# Binder replacements against S-adenosylmethionine decarboxylase proenzyme

The target was S-adenosylmethionine decarboxylase proenzyme from Spirochaetia.

Target sequence: MEDPLGEHYIIELYECSHEILDNLEQVQTTLLDAADISGATIIDQRFHKFSPQGVSGVVVIAESHLSIHTWPELGYAALDLFTCSKDMDIQKALDLLKRVFKPGDVVVEYIQRGLMDPAYRKNQRLHQFRQATVTAGHQ

Starting minibinder: SEREAAIARQFEERMKVMKEMFAELFELLLKSSGDGGERAARLEEFFKEQIEAMEERFERIFERFMRAFRS

All structures and binding calls below came from prediction, and none was measured.

## Trial 1

Replacing binder Glu63 with Arg was predicted to leave the complex about as stable as before. Neither side chain held a lasting target contact from this spot on helix 2, which probably explains why the charge reversal was tolerated. Neighbouring binder Arg64 lost its hydrogen bond to target Tyr14. The starting design remained the best design so far.

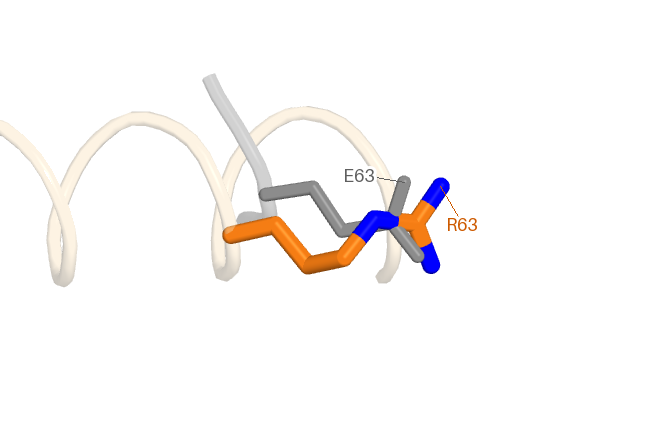
Binder Glu63 to Arg, old side chain gray and new orange, with no target residue (blue in other close-ups) near enough to draw. The close-ups each come from a single predicted structure, whose polar contacts are dashed; some don't hold up in repeat predictions, and the text doesn't count them.

## Trial 2

With Phe11 to Gln and Arg64 to Lys applied to the binder, predicted binding stayed flat. Gln11 only grazed target Trp71, against which Phe11 had rested, and Lys64 kept neither the salt bridge to target Glu12 nor the hydrogen bond to target Tyr14. A new salt bridge between binder Arg14 and target Glu73 may have compensated. Neither replacement was kept.

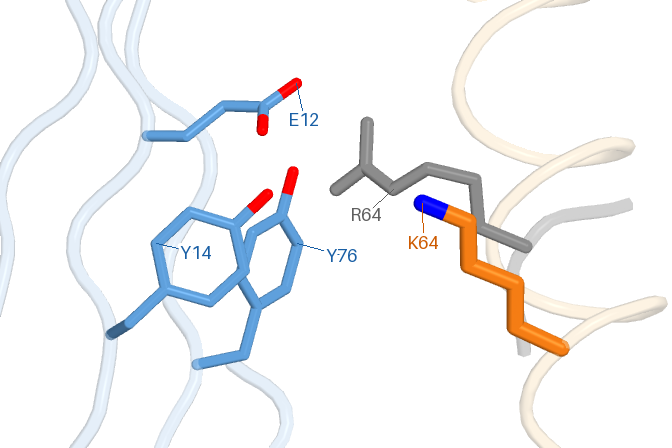
Binder Arg64 to Lys, with target Glu12, Tyr14 and Tyr76.

## Trial 3

For Leu25 to Met, Leu29 to Met and Glu56 to Thr, the computed binding call was unchanged from the best design so far. On helix 1, Met25 traded target Asp44 and Arg46 for His65, while Met29 reached target Glu63 and Ser64. Thr56 stayed clear of the target. The flexible methionines seemed to redistribute packing without improving it, and the set was dropped.

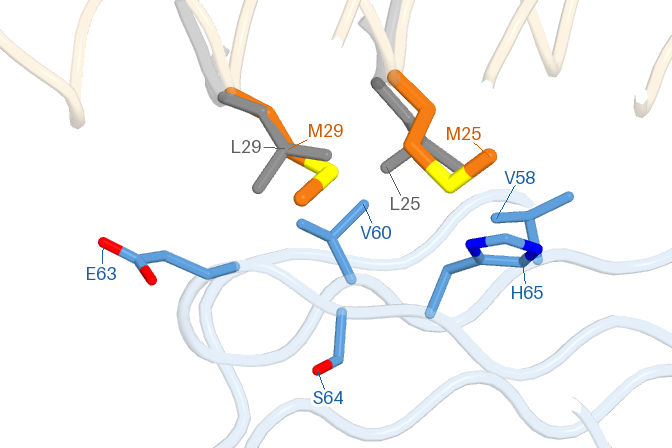
Binder Leu25 to Met and Leu29 to Met, the old binder overlaid on the new pose, with target Val58, Val60, Glu63, Ser64 and His65.

## Trial 4

Ala53 to Leu drew a predicted call of no difference. Alanine on helix 2 had only brushed target Arg113, and the larger leucine merely brushed target His8 and Arg113. The extra bulk apparently found no snug fit, so alanine stayed.

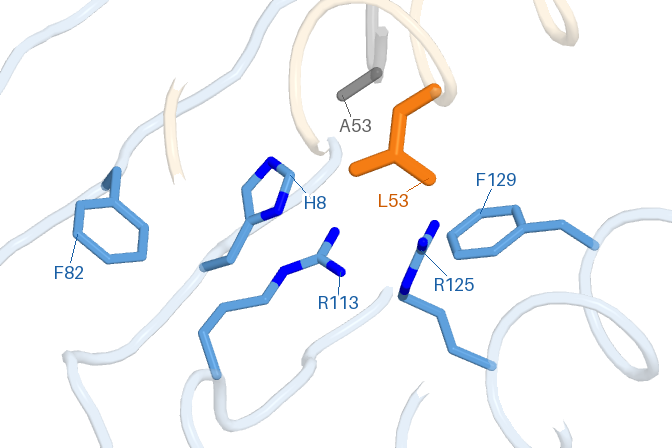
Binder Ala53 to Leu, with target His8, Phe82, Arg113, Arg125 and Phe129.

## Trial 5

Phe46 to Tyr left the modelled stability of the complex essentially unchanged. The ring exchanged target Ser64 for Phe82, while binder Gln50 lost its hydrogen bond to target His65. The aromatic gain and polar loss may have cancelled, and phenylalanine was retained.

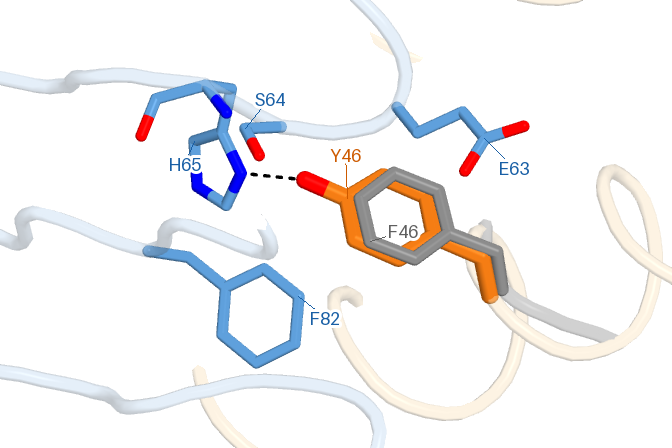
Binder Phe46 to Tyr, with target Glu63, Ser64, His65 and Phe82.

## Trial 6

When Glu56 to Lys was applied, binding was expected to stay level. Neither residue engaged the target steadily, so the reversed charge probably had little to act on. Binder Gln10 lost its hydrogen bond to target Glu73 at no evident cost. The replacement was not carried forward.

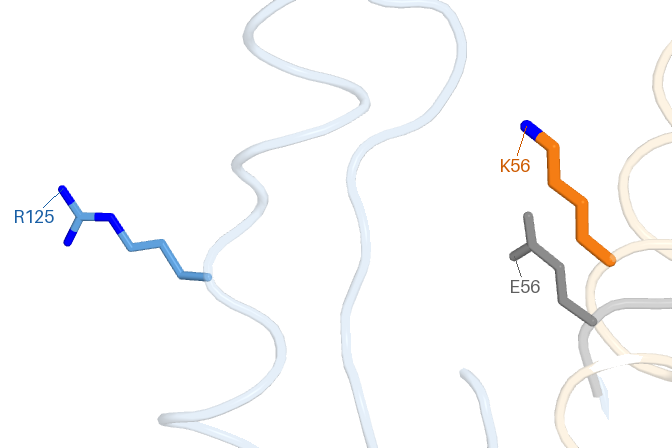
Binder Glu56 to Lys, with target Arg125.

## Trial 7

For Glu49 to Val, Glu56 to Arg and Ile61 to Arg, predicted binding roughly matched the best design so far. Positions 49 and 56 made no lasting contact. As the pose shifted, Arg61 left target Trp71 and Tyr76, formed salt bridges with target Glu12 and Asp80, and hydrogen-bonded to the backbone of target Leu79. Binder Arg57 lost those same bridges, suggesting that one arginine had simply displaced another. The set was not kept.

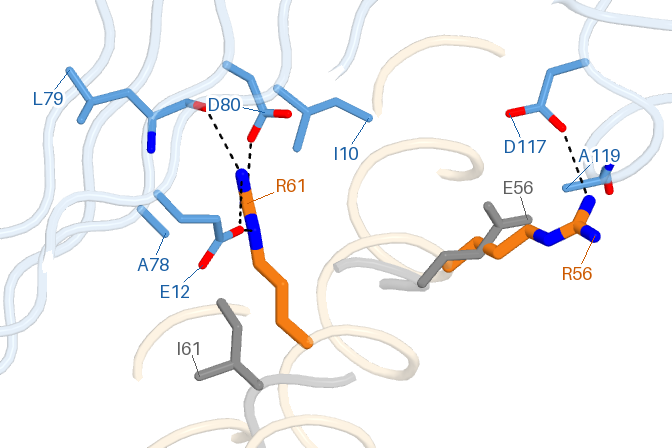
Binder Ile61 to Arg and Glu56 to Arg, with target residues including Glu12, Ala78, Leu79 and Asp80.

## Trial 8

Phe11 to Ile with Phe58 to Leu drew a better predicted binding call. Both smaller hydrophobic side chains kept their target partners, Trp71 for Ile11 and His69 for Leu58. Binder Arg14 gained a hydrogen bond to the backbone of target Val55, and binder Ala53 settled against target Phe82, although some helix 1 contacts lapsed. Less bulk may have let the helices seat better, but neither replacement was tested alone. Both were carried forward.

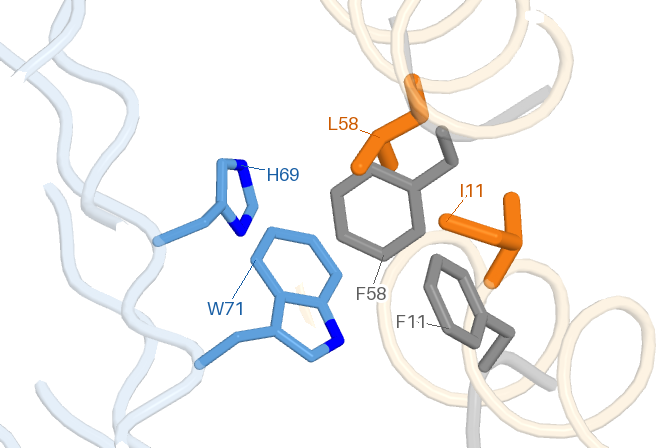
Binder Phe58 to Leu and Phe11 to Ile, with target His69 and Trp71.

## Trial 9

Phe22 to Tyr was predicted to destabilize the complex. Phenylalanine on helix 1 had lain against target Val58 and His65, whereas tyrosine only skimmed His65. The pose moved, binder Ile11 left target Trp71, and binder Arg14 lost its hydrogen bonds to target Val55 and Ser56. The added hydroxyl may have been hard to accommodate beside the nonpolar valine. Phe22 stayed.

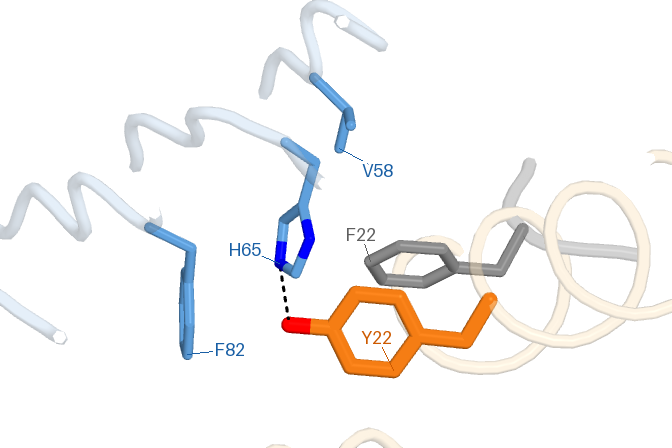
Binder Phe22 to Tyr, with target Val58, His65 and Phe82.

## Trial 10

With Glu24 to Pro applied, predicted binding went down. Glutamate had formed a salt bridge with target Arg46, which the uncharged proline hardly reached. Proline also lacks the backbone NH needed for helical hydrogen bonding, so strain in helix 1 may have added to the loss. The replacement was discarded.

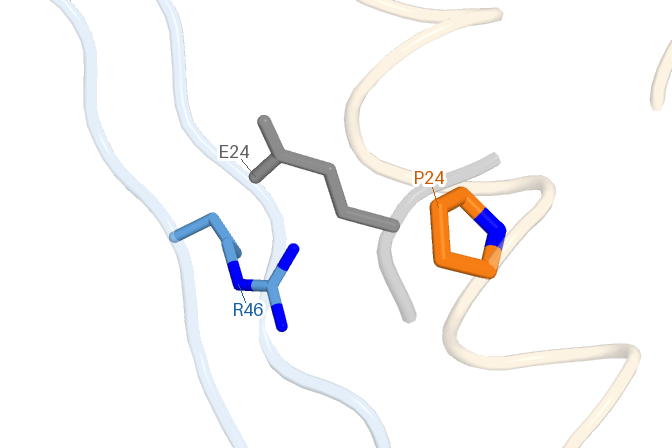
Binder Glu24 to Pro, with target Arg46.

## Trial 11

For binder Arg14 to Tyr, computed binding was far weaker than in the best design so far. Arginine had lain against target Phe50 and Trp71 while hydrogen-bonding to target Ser56 and the backbones of Val55 and Thr70. A rigid ring with a lone hydroxyl probably could not reproduce that network, but the variant could not be placed reliably, leaving its contacts unknown. Arg14 was retained.

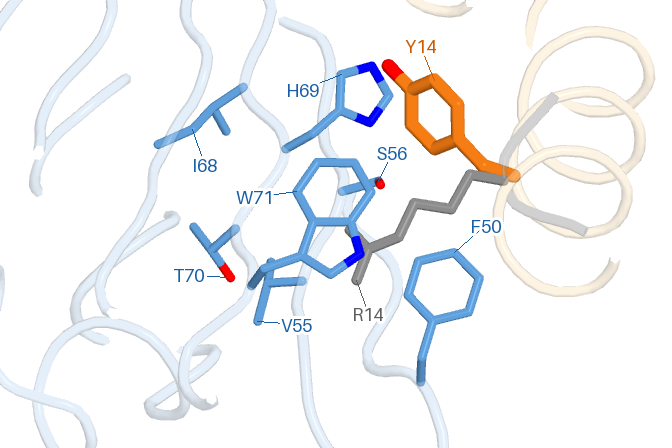
Binder Arg14 to Tyr, overlaid on the earlier design's pose, with target residues including Phe50, Val55, Ser56, Thr70 and Trp71.

## Trial 12

Phe22 to Tyr, Arg57 to Tyr and Glu59 to Leu drew a far worse predicted call. Tyr22 hydrogen-bonded to target Ser67, and Leu59 stayed free. Tyr57 gave up salt bridges to target Glu12 and Asp80 for hydrogen bonds to target Glu12 and Tyr76. As with Tyr22 alone, the pose shifted and binder Arg14 lost its bonds to target Val55 and Ser56. The further decline could not be assigned to a single replacement, and all were dropped.

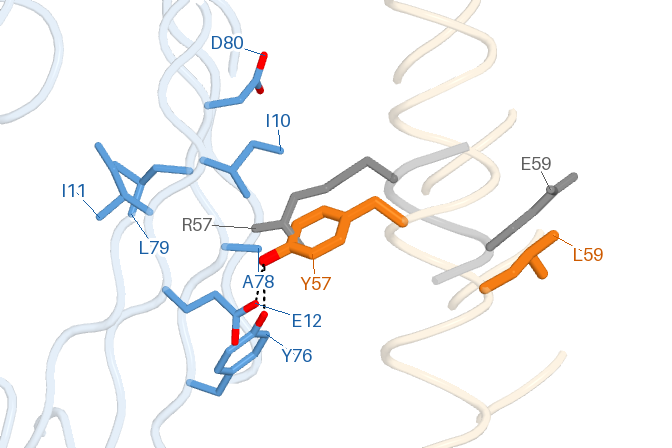
Binder Arg57 to Tyr and Glu59 to Leu, with target residues including Glu12, Tyr76, Ala78 and Asp80.

## Trial 13

Together, Phe22 to His, Glu56 to Leu and Leu58 to Lys were predicted to leave the complex about equally stable. In a shifted pose, the polar His22 and Lys58 held no target contacts, and binder Arg14 again let go of target Val55 and Ser56. Leu56 reached target Phe129, and binder Gln10 engaged target Trp71 and Glu73. These gains did not clearly explain why the losses were tolerated. Nothing was carried forward.

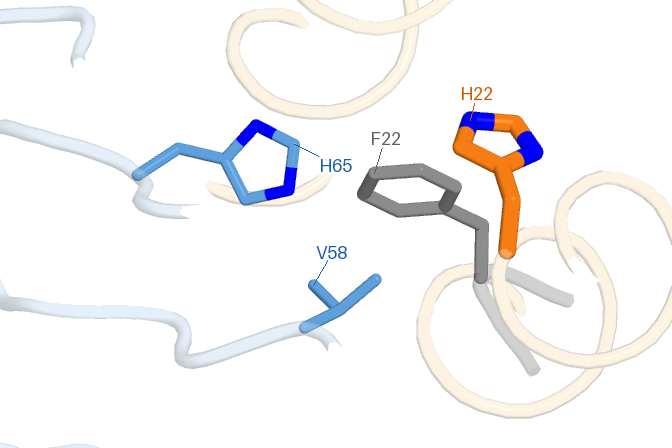
Binder Phe22 to His, with target Val58 and His65.

## Trial 14

When Leu25 to Ile was applied, predicted binding went up. Isoleucine kept leucine's contacts with target Asp44, Arg46 and Val60 and added target Gln45. Because it branches closer to the backbone, it may have fitted these strands more closely while remaining similarly hydrophobic. Ile25 joined the best design so far.

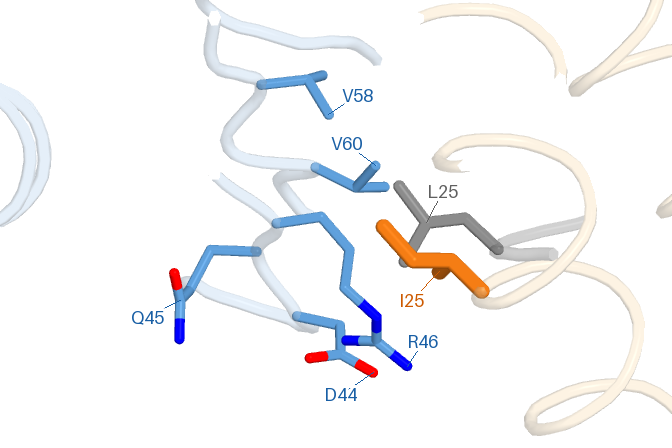
Binder Leu25 to Ile, with target Asp44, Gln45, Arg46, Val58 and Val60.

## Trial 15

For Phe47 to Met and Glu56 to Thr, the modelled binding call was unchanged from the best design so far. Met47 lost the ring's contact with target Val60, and position 56 remained unengaged. Binder Ile25 also covered that valine, perhaps making the ring dispensable. Neither replacement was kept.

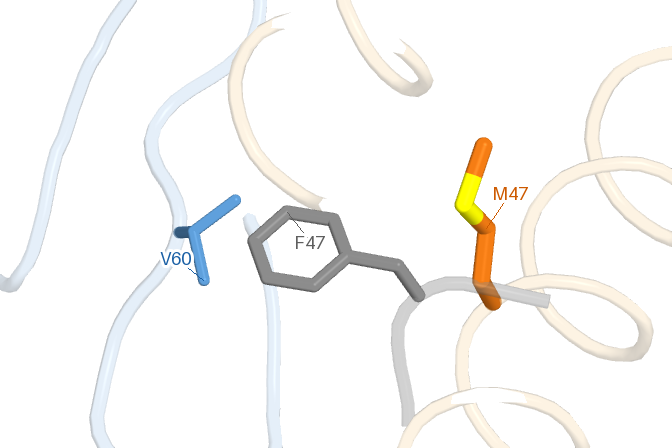
Binder Phe47 to Met, with target Val60.

## Trial 16

Leu28 to Pro drew a computed call of no difference. Leucine had only grazed target Asp44, and proline made no lasting contact. Unlike position 24, this later position in helix 1 had no salt bridge to lose, which may explain the tolerance. Leucine stayed.

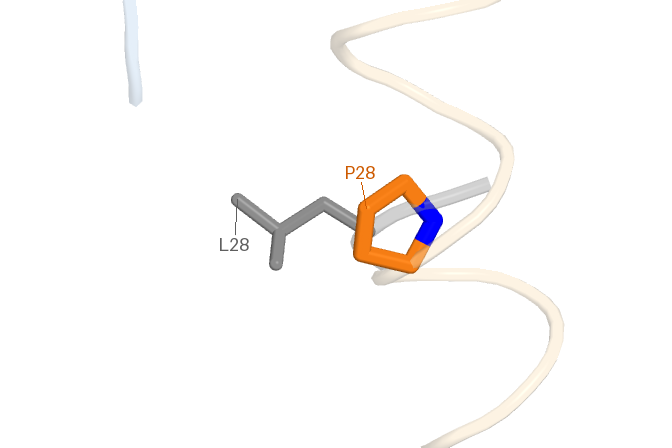
Binder Leu28 to Pro, the old binder overlaid on the new pose, with no target residue near enough to draw.

## Trial 17

Arg57 to His was predicted to stabilize the complex. The salt bridges to target Glu12 and Asp80 disappeared, but histidine nestled against target Ile10, Ala78, Leu79 and Asp80. Next door, binder Glu56 gained a salt bridge with target Arg113. A compact ring may have suited this partly nonpolar patch better than a long charged chain. His57 was carried forward.

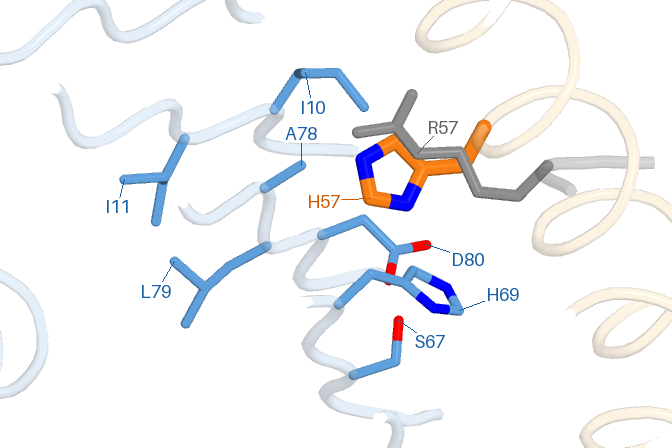
Binder Arg57 to His, with target residues including Ile10, Ala78, Leu79 and Asp80.

## Trial 18

With Arg14 to Ile applied, predicted binding fell sharply. Isoleucine preserved the packing against target Phe50, His69 and Trp71, but its side chain could not hydrogen-bond to target Ser56 or the backbones of Val55 and Thr70. This suggested that arginine's polar tip supplied much of its value. Arg14 was kept.

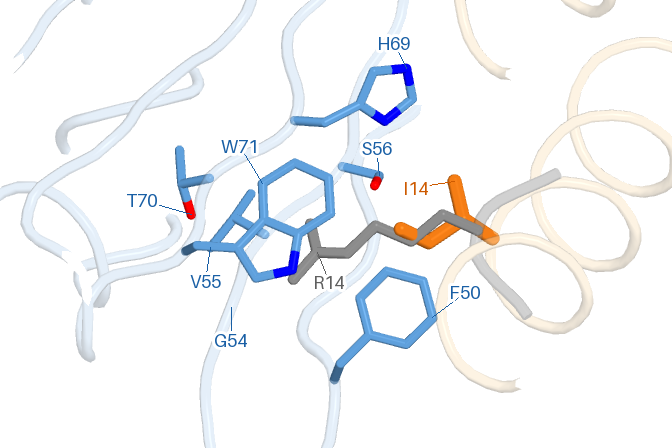
Binder Arg14 to Ile, with target residues including Phe50, Val55, Ser56, His69, Thr70 and Trp71.

## Trial 19

For Gln10 to Asp, Phe22 to Leu and Ala53 to Leu, predicted binding improved on the best design so far. Asp10 kept a hydrogen bond to target Trp71, despite sitting near the like-charged target Glu73. Leu22 held target Val58 but lost Val60. Leu53 pressed against target His8, His65, Phe82 and Arg113, which alanine had only brushed. Since Leu53 alone had made no difference in trial 4, its closer fit may have depended on accompanying or earlier replacements. All three were kept.

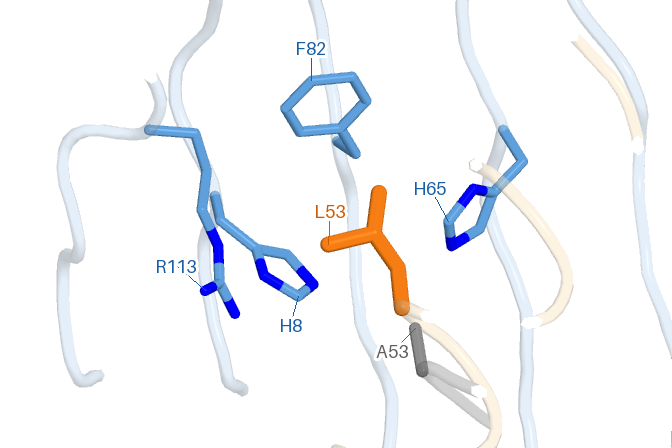
Binder Ala53 to Leu, with target His8, His65, Phe82 and Arg113.

## Final design

The design from trial 19 was the best overall, with a confidently modelled interface and far better predicted binding than the start. It carried Gln10 to Asp, Phe11 to Ile, Phe22 to Leu, Leu25 to Ile, Ala53 to Leu, Arg57 to His and Phe58 to Leu.

Final sequence: SEREAAIARDIEERMKVMKEMLAEIFELLLKSSGDGGERAARLEEFFKEQIELMEEHLERIFERFMRAFRS

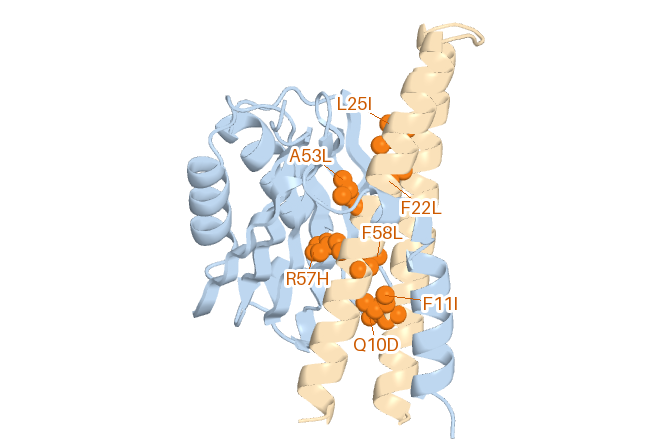
The final complex, with the target pale blue, the binder pale orange and side chains that differ from the start as orange spheres.

## What the predictions favored

On binder helix 1, the predictions most strongly favored Arg14, which combined packing against target Phe50 and Trp71 with hydrogen bonds to target Val55, Ser56 and Thr70. They also favored acidic Glu24 opposite target Arg46, and branched Ile25 along target Asp44 to Arg46.

On helix 2, they favored compact His57 against target Ile10 and Ala78 to Asp80. Across both helices, medium-sized aliphatic side chains did well at binder positions 11, 22, 53 and 58, facing target Trp71, Val58, Phe82 and His69 respectively, though only as parts of combined replacements.

Reversing the charge at binder positions 56 or 63 offered no predicted gain. The choices to avoid were tyrosine or isoleucine at 14, tyrosine at 22 and proline at 24.